Biochemist: Which surface does this minibinder cover on DNA polymerase III subunit chi from Rhodobacterales?

The target sequence is: MRRVSEVYFYHLTRQRVDQALRPLLSKCLANGWRVVIRGREAAEIQQLDDALWQGPAEEFLPHGLAGAAQEADQPVLLTLEGHEAPHDCLICIGGSAVTADEVLSSKRVCILFQDDNGQHMQNARAQWKSLTEAGIAAKYWSQAQGNWTLQTEKEASNA

The 94-residue starting binder is: MRLRDALSPEEVEEFKRLSEELAEIVEREKKIAAFARFIVPYVKSEELSKDFMRRMKILLEAGRRLAKENPRARELYERLKELFEKIERAYERQ

This is the structural model for those sequences.
Amino acid sequence: MRRVSEVYFYHLTRQRVDQALRPLLSKCLANGWRVVIRGREAAEIQQLDDALWQGPAEEFLPHGLAGAAQEADQPVLLTLEGHEAPHDCLICIGGSAVTADEVLSSKRVCILFQDDNGQHMQNARAQWKSLTEAGIAAKYWSQAQGNWTLQTEKEASNA
Amino acid sequence: MRLRDALSPEEVEEFKRLSEELAEIVEREKKIAAFARFIVPYVKSEELSKDFMRRMKILLEAGRRLAKENPRARELYERLKELFEKIERAYERQ
């Protein structure tokens, strides 16, 4: 039985990216999934790494930065565009892009973007268009009403 | 800098064994998914890096909390703390 590959768009209006990531990463890790987090800017990835190190040890989310010798062993790997690494779940932040082939080869793809009335929203719209035109199923979630609510979706199709 | 720059050969092997065992206990008892994979590769590399130091500190803090209710974790934590103090002193001198 074939799983449906789809992309989830998370429109952040109430949280920082690291805050929204924590429950998502926790669920992925509980499933035994390897997660790759993809960003565009090294500074943003470093800021996320710093944020993930904070908090009580018993709530810690094991993770590592790409490029270290131990990269292959890390259950959550923080990367930049262009870095290839095996994964079950790919999470794109900071306007980074994903291809239809990457969605089809992943168990889950998530695109998190800030409500900036600018480049982040434009990148998300462009990504939605390109992926759905390629036939990828997609769901769009927003926090505008306080909690995550499904705003729209597109079914998979033959592209 | 390497573990062998801070610890004797016997202590290096002991540190590796105890770190792996404690990480496995923490993963199981505190349900921190994939915790051993987060720790063990750095210990096996024997390289004293900023990443190594951060990961050992998380391991020891989790172990300290678990030591209150798990006698084996207490044994591992107490010995690893001693060895890590030697590592910290060596690391801070560089």
């Amino acid at each position: 039985m074939r799983r449906v590959s789809e992309v989830y768009f998370y429109h952040l209006t109430r949280q920082r990216v690291d805050q929204a990531l924590r429950p998502l990463l926790s669920k992925c890790l509980a499933n035994g999934w390897r997660v790759v987090i993809r960003g565009r800017e090294a500074a943003e990835i470093q800021q996320l790494d710093d944020a993930l190190w904070q908090g009580p040890a018993e709530e810690f989310l094991p993770h590592g930065l790409a490029g270290a010798a131990q990269e292959a062993d890390q259950p959550v790997l923080l990367t930049l565009e262009g870095h290839e690494a095996p994964h079950d779940c790919l999470i794109c932040i900071g306007g980074s892009a994903v291809t239809a082939d990457e969605v089809l080869s992943s168990k889950r793809v998530c695109i998190l973007f800030q409500d900036d009335n600018g480049q982040h929203m434009q990148n998300a719209r462009a990504q939605w268009k390109s992926l759905t035109e390629a036939g990828i199923a997609a769901k769009y979630w927003s926090q505008a009403q306080g909690n995550w609510t499904l705003q729209t979706e597109k079914e998979a199709s033959n592209a | 800098m390497r573990l062998r720059d801070a610890l004797s050969p016997e202590e290096v092997e002991e540190f590796k064994r105890l770190s792996e065992e404690l990480a496995e206990i923490v993963e199981r008892e505190k349900k921190i998914a994939a915790f051993a994979r987060f720790i063990v590769p750095y210990v096996k590399s024997e390289e004293l890096s900023k990443d190594f130091m951060r990961r050992m500190k998380i391991l020891l803090e989790a172990g300290r909390r678990l030591a209150k209710e798990n006698p084996r974790a207490r044994e591992l934590y107490e010995r690893l703390k001693e060895l890590f103090e030697k590592i910290e002193r060596a690391y801070e001198r560089q």

Structural biologist: Mostly loops, with some helix alongside. The target offers nonpolar surface at Trp53, Ala57, Phe60 and Pro62, and polar groups at Asp49, Glu58, Gln70, Asp73 and Gln74. The binder meets these mainly through a loop and its second and third helices. All structures and binding changes here are computed, and none is confirmed by measurement.

Biochemist: With the starting binder as the baseline, what does Arg54→Trp/Arg65→Asn do?

Structural biologist: It is expected to hurt badly. In the baseline, these third-helix arginines form salt bridges, Arg54 with target Asp49 and Arg65 with target Glu58, and Arg54 also lies against target Trp53. The candidate cannot be placed reliably on the target, so its contacts are unknown.

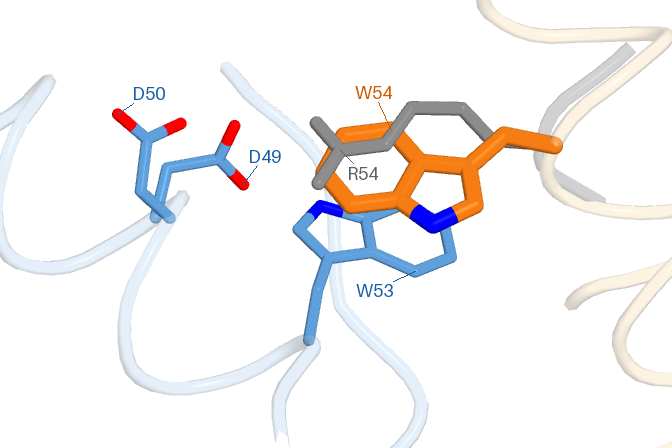
Binder Arg54→Trp near target Asp49, Asp50 and Trp53, with the old side chain gray, the new one orange and target residues blue. Throughout, dashed lines are the polar contacts of just the one model drawn; the text counts only contacts that most of the models share.

Biochemist: What about Phe38→Ile/Arg54→Glu?

Structural biologist: The calculation strongly disfavors it. Phe38, on the binder's second helix, nestles among target Trp53, Phe60, Pro62 and His63. Isoleucine may underfill that space, and glutamate may repel target Asp49, but there is no dependable complex to support either inference.

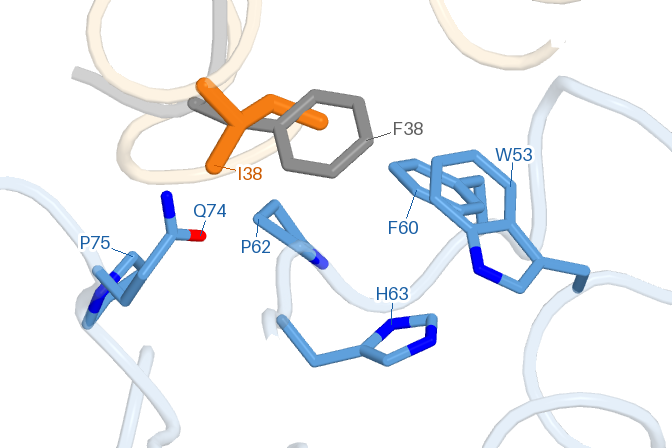
Binder Phe38→Ile among target Trp53, Phe60, Pro62 and His63.

Biochemist: And Ile32→Trp/Glu61→Trp?

Structural biologist: By the model, that candidate is far less likely to bind. Ile32 in the binder's loop normally touches target Glu58 and Pro62, while Glu61 on the third helix rests on target Ala57. Two indole rings may be too bulky here, though the binder's placement is too uncertain to tell.

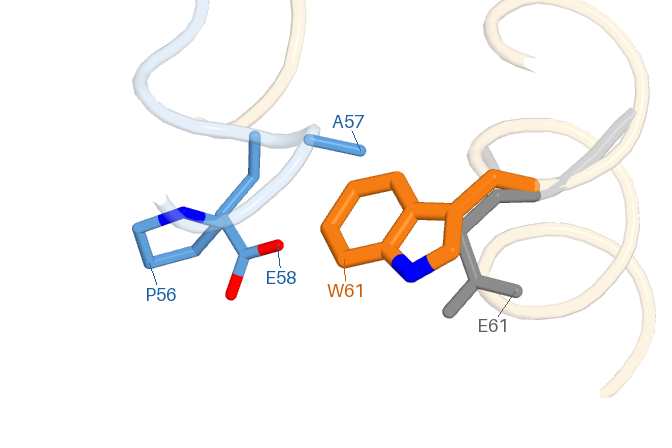
Binder Glu61→Trp, overlaid on the baseline's pose, beside target Pro56, Ala57 and Glu58.

Biochemist: How does Arg37→Lys/Arg54→Phe fare?

Structural biologist: It is predicted to be highly deleterious. Binder Arg37, on the second helix, only grazes target Asp73, Gln74 and Pro75 in this baseline. Lysine keeps its charge, whereas phenylalanine puts a nonpolar ring at position 54, beside a target carboxylate. No convincing binding arrangement emerges, and the two effects cannot be separated.

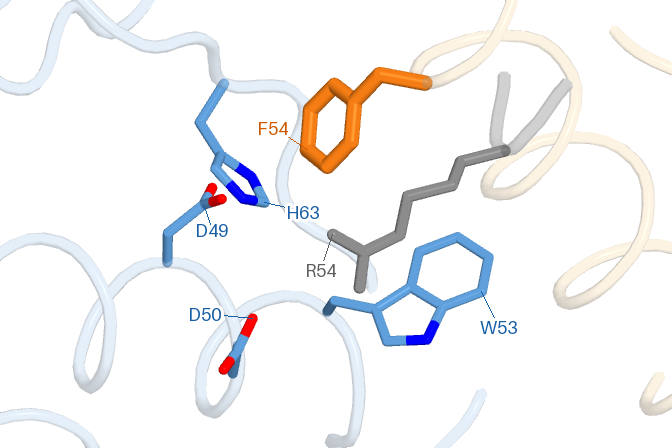
Binder Arg54→Phe with target Asp49, Asp50, Trp53 and His63.

Biochemist: What happens with Tyr42→Ala/Arg54→Leu?

Structural biologist: This too is expected to hurt greatly. Alanine removes the second-helix ring that leans on target Gln70, and leucine offers nothing polar to target Asp49. Either could matter, but the model finds no trustworthy fit to examine.

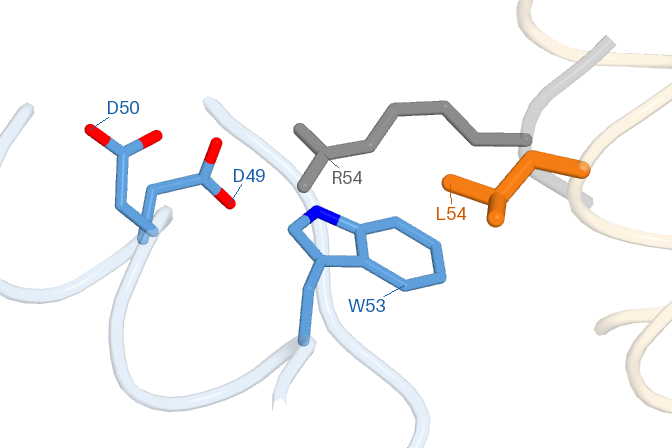
Binder Arg54→Leu beside target Asp49, Asp50 and Trp53.

Biochemist: What about Glu61→Phe alone?

Structural biologist: It is disfavored by the calculation. Phenylalanine touches target Ala57 just as glutamate does, while binder Ile32 loses its contact with target Glu58. The ring gains no new partner and may unsettle nearby packing.

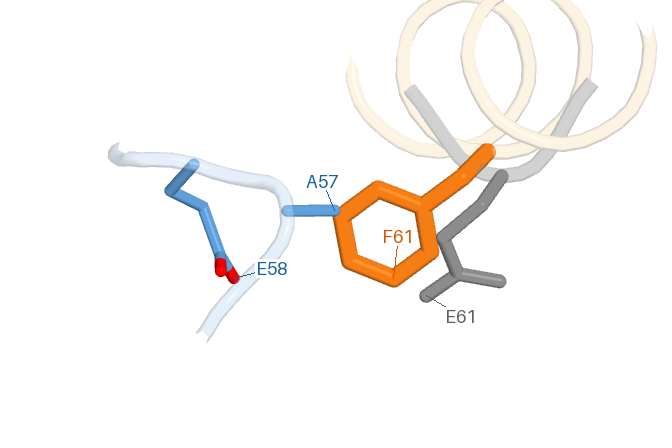
Binder Glu61→Phe next to target Ala57 and Glu58.

Biochemist: And Arg54→Trp by itself?

Structural biologist: The prediction is strongly deleterious, so the starting binder remains the baseline. This replacement alone is enough to leave the model without a reliable complex. I infer that a bulky, rigid ring is a poor substitute for a flexible polar chain beside target Asp49 and Trp53.

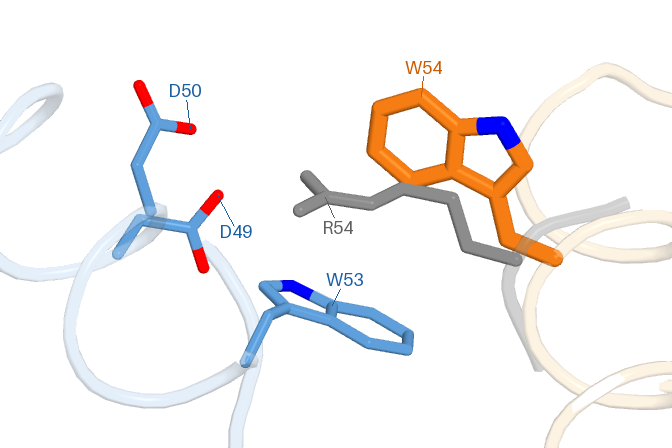
The single binder replacement Arg54→Trp with target Asp49, Asp50 and Trp53.

Biochemist: What does Ile58→Leu do?

Structural biologist: It is expected to help, and this candidate becomes the baseline. On the binder's third helix, leucine keeps isoleucine's contacts with target Trp53 and Phe60 and also reaches Ala57. The two side chains are isomers, so moving the branch farther from the backbone probably improves the fit without adding bulk.

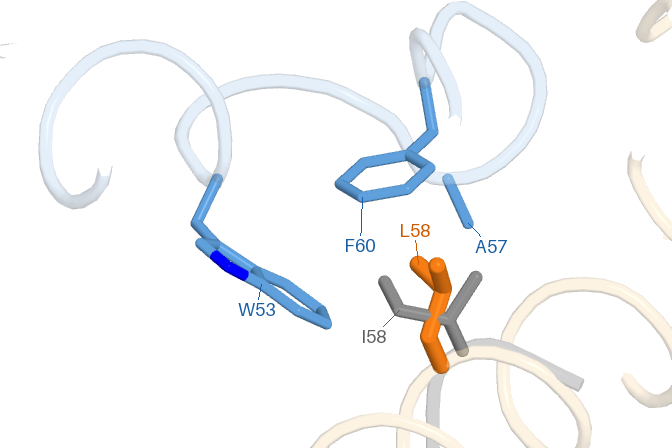
Binder Ile58→Leu against target Trp53, Ala57 and Phe60.

Biochemist: From there, how about Asp51→Ser/Leu58→Tyr?

Structural biologist: The model rates it less likely to bind, so Leu58 stays. Tyrosine still meets target Trp53 and Phe60, but trades packing against Ala57 for a hydrogen bond to its backbone. Binder Arg65 also loses its salt bridge to target Glu58. Tyrosine may be too large, although third-helix position 51 could matter despite making no lasting target contact with either side chain.

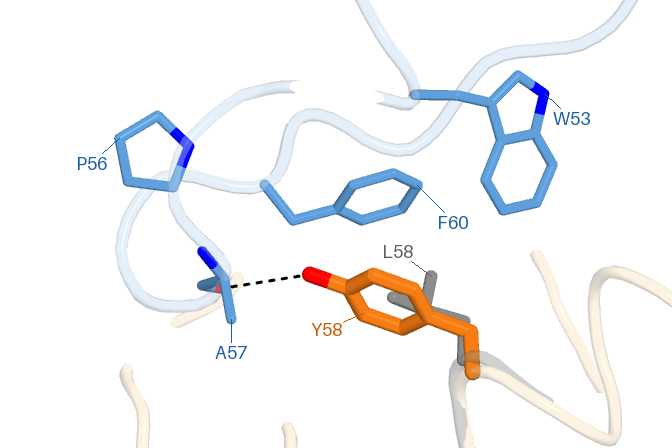
Binder Leu58→Tyr with target Trp53, Pro56, Ala57 and Phe60.

Biochemist: And Lys30→His/Lys68→Glu?

Structural biologist: The pair is predicted to be beneficial, and both replacements join the baseline. Histidine, on the binder's first helix, lies against target Glu58 as lysine does. Position 68, on the third helix, has no persistent target partner before or after. The contacts do not explain this gain.

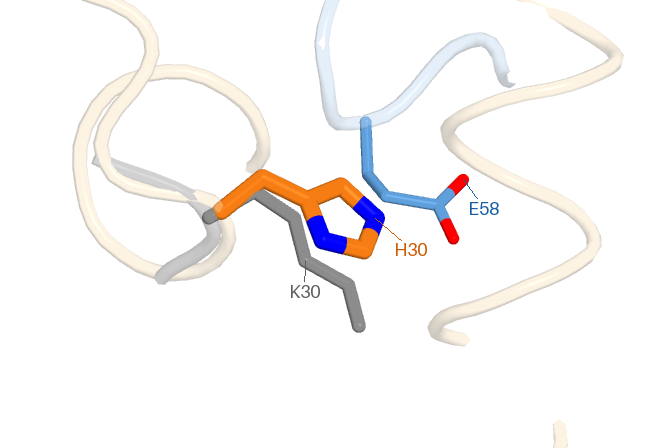
Binder Lys30→His beside target Glu58.

Biochemist: What is the prediction for Arg54→Gln?

Structural biologist: Roughly neutral, and the baseline keeps arginine. Glutamine gives up the salt bridge to target Asp49 but still lies along Trp53. The charge pair therefore looks dispensable in this background, and a slender polar side chain that can pack on that ring may be what matters.

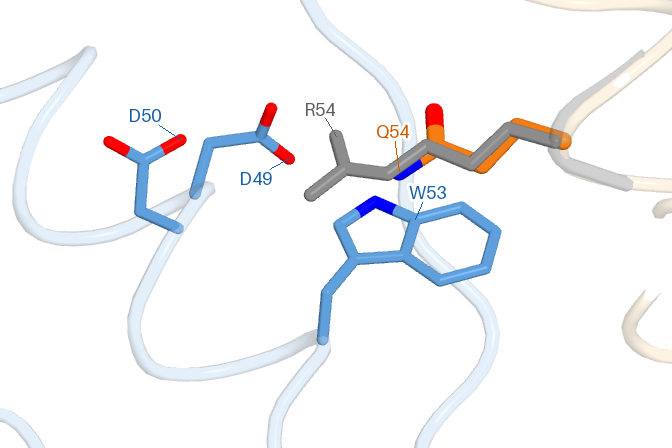
Binder Arg54→Gln near target Asp49, Asp50 and Trp53.

Biochemist: How about Ser45→Thr?

Structural biologist: It is expected to make little difference and is not kept. Serine on the binder's second helix just brushes target Gln70, whereas threonine forms a hydrogen bond to it. That bond may simply replace one with water, for little net gain.

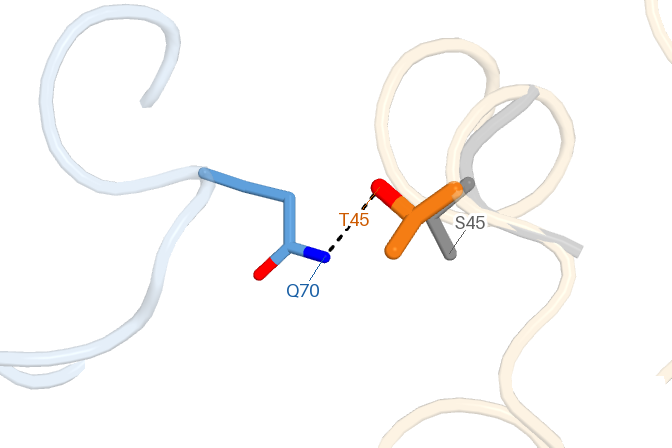
Binder Ser45→Thr next to target Gln70.

Biochemist: What comes of His30→Met/Arg65→Met?

Structural biologist: The calculation has no clear preference, so the baseline stands. Binder Met30 adds contact with target Ala57 while keeping Glu58. Met65 forfeits the salt bridge to Glu58 and only skims those two target residues. A gain and a loss may cancel, or both may be unimportant.

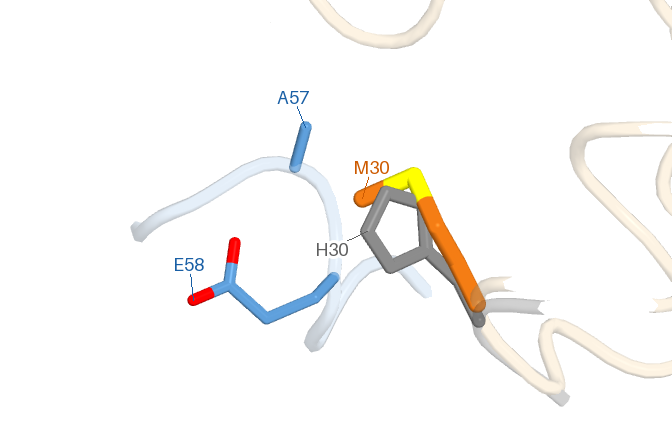
Binder His30→Met with target Ala57 and Glu58.

Biochemist: And His30→Gln/Arg37→Phe?

Structural biologist: That candidate is much less likely to bind, by the model. In the current baseline, binder Arg37 donates a hydrogen bond to the backbone of target Asp73 and rests on Pro75. Phenylalanine does neither, making only glancing contact with Asp73 and Gln74. Binder Gln30 also scarcely reaches target Glu58, so either replacement could be responsible.

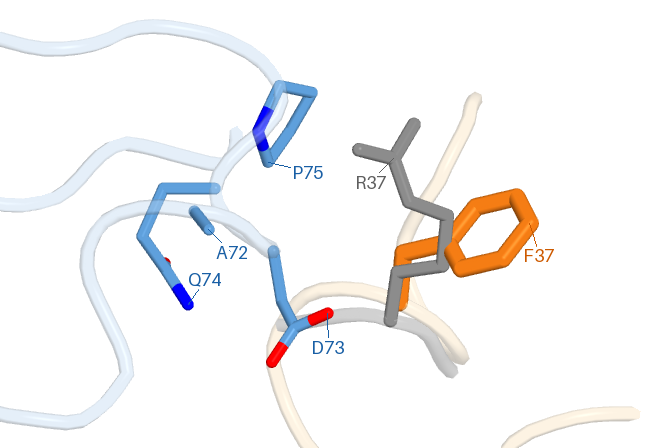
Binder Arg37→Phe near target Ala72, Asp73, Gln74 and Pro75.

Biochemist: What about Ala62→Leu/Arg65→Met?

Structural biologist: It is favored by the calculation, and both replacements enter the baseline. On the binder's third helix, Ala62 hardly reaches target Ala57, whereas leucine sits against both Ala57 and Glu58. Binder Met65 now packs against Glu58 in place of the salt bridge. Broader nonpolar coverage of this target loop plausibly explains the gain, though neither replacement is assessed alone.

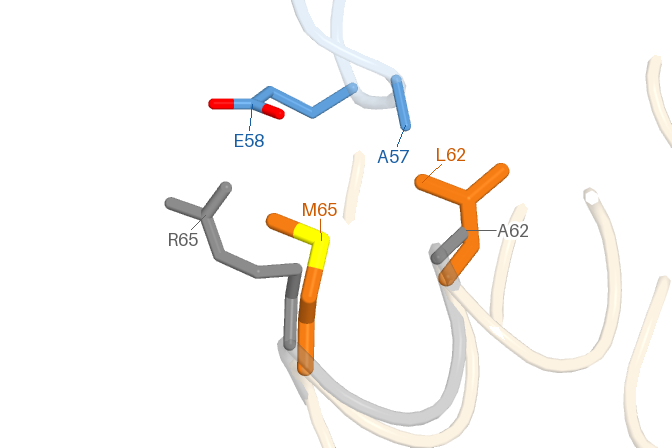
Binder Ala62→Leu/Arg65→Met beside target Ala57 and Glu58.

Biochemist: How does Phe38→Tyr/Tyr42→Lys fare?

Structural biologist: It is expected to hurt, and the baseline is unchanged. Binder Tyr38 gains a hydrogen bond to the backbone of target His63 but loses contact with Trp53. Lys42 gives up the packing and hydrogen bond that Tyr42 now makes with target Gln70.

Elsewhere, binder Pro41 loses target Gln70, binder Arg54 its bridge to Asp49, and binder Arg55 its bond to the His63 backbone. The new hydroxyl may compete with Arg55, but the lysine could contribute too.

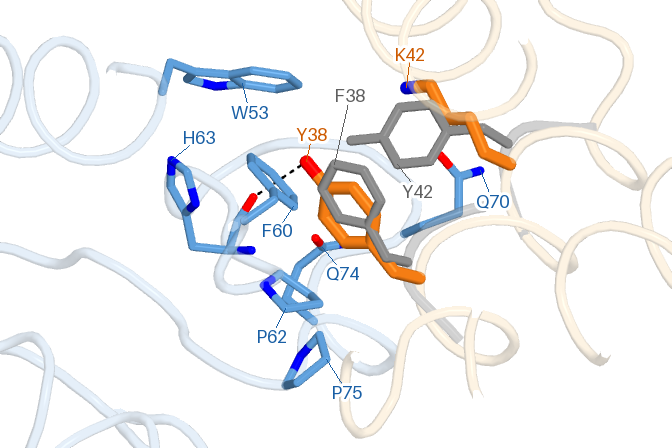
Binder Phe38→Tyr/Tyr42→Lys with target Trp53, Phe60, Pro62, His63 and Gln70.

Biochemist: Which design is best overall?

Structural biologist: The one carrying Lys30→His/Ile58→Leu/Ala62→Leu/Arg65→Met/Lys68→Glu. The calculation favors it strongly over the start and is confident in its interface.

Its sequence is: MRLRDALSPEEVEEFKRLSEELAEIVEREHKIAAFARFIVPYVKSEELSKDFMRRMKLLLELGRMLAEENPRARELYERLKELFEKIERAYERQ

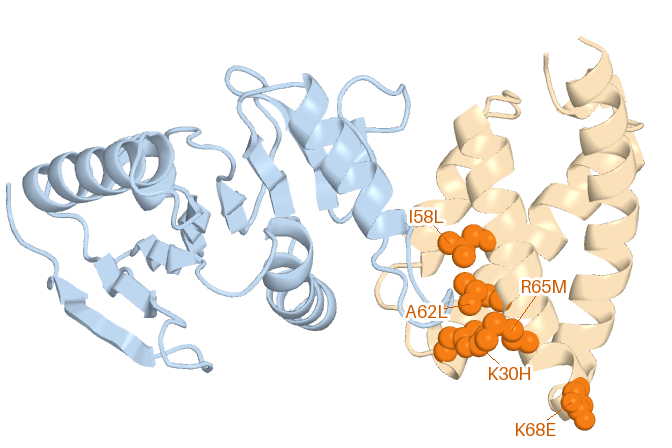
The whole final complex, with the target pale blue, the binder pale orange and side chains that differ from the start as orange spheres.

Biochemist: So what does this target want from a binder?

Structural biologist: The predictions favor a closely fitted nonpolar center, with binder Phe38 and Leu58 against target Trp53 and Phe60, extended by binder Leu62 and Met65 together over the target's Ala57 and Glu58 loop. Around it, they favor retaining the binder's hydrogen-bonding side chains: Arg37 for the target's Asp73 backbone, Tyr42 for Gln70, and Arg55 for the His63 backbone and Gln74. Binder position 54 appears to suit a flexible polar chain, either arginine or glutamine.

They disfavor tryptophan at 54 and phenylalanine at 61. Glutamate, leucine or phenylalanine at 54, tyrosine at 58, and the replacements tried at 32, 37, 38 and 42 also look risky, though that evidence comes only from paired changes. On this surface, fitting the shape seems to count for more in the predictions than adding one hydrogen bond or preserving every salt bridge.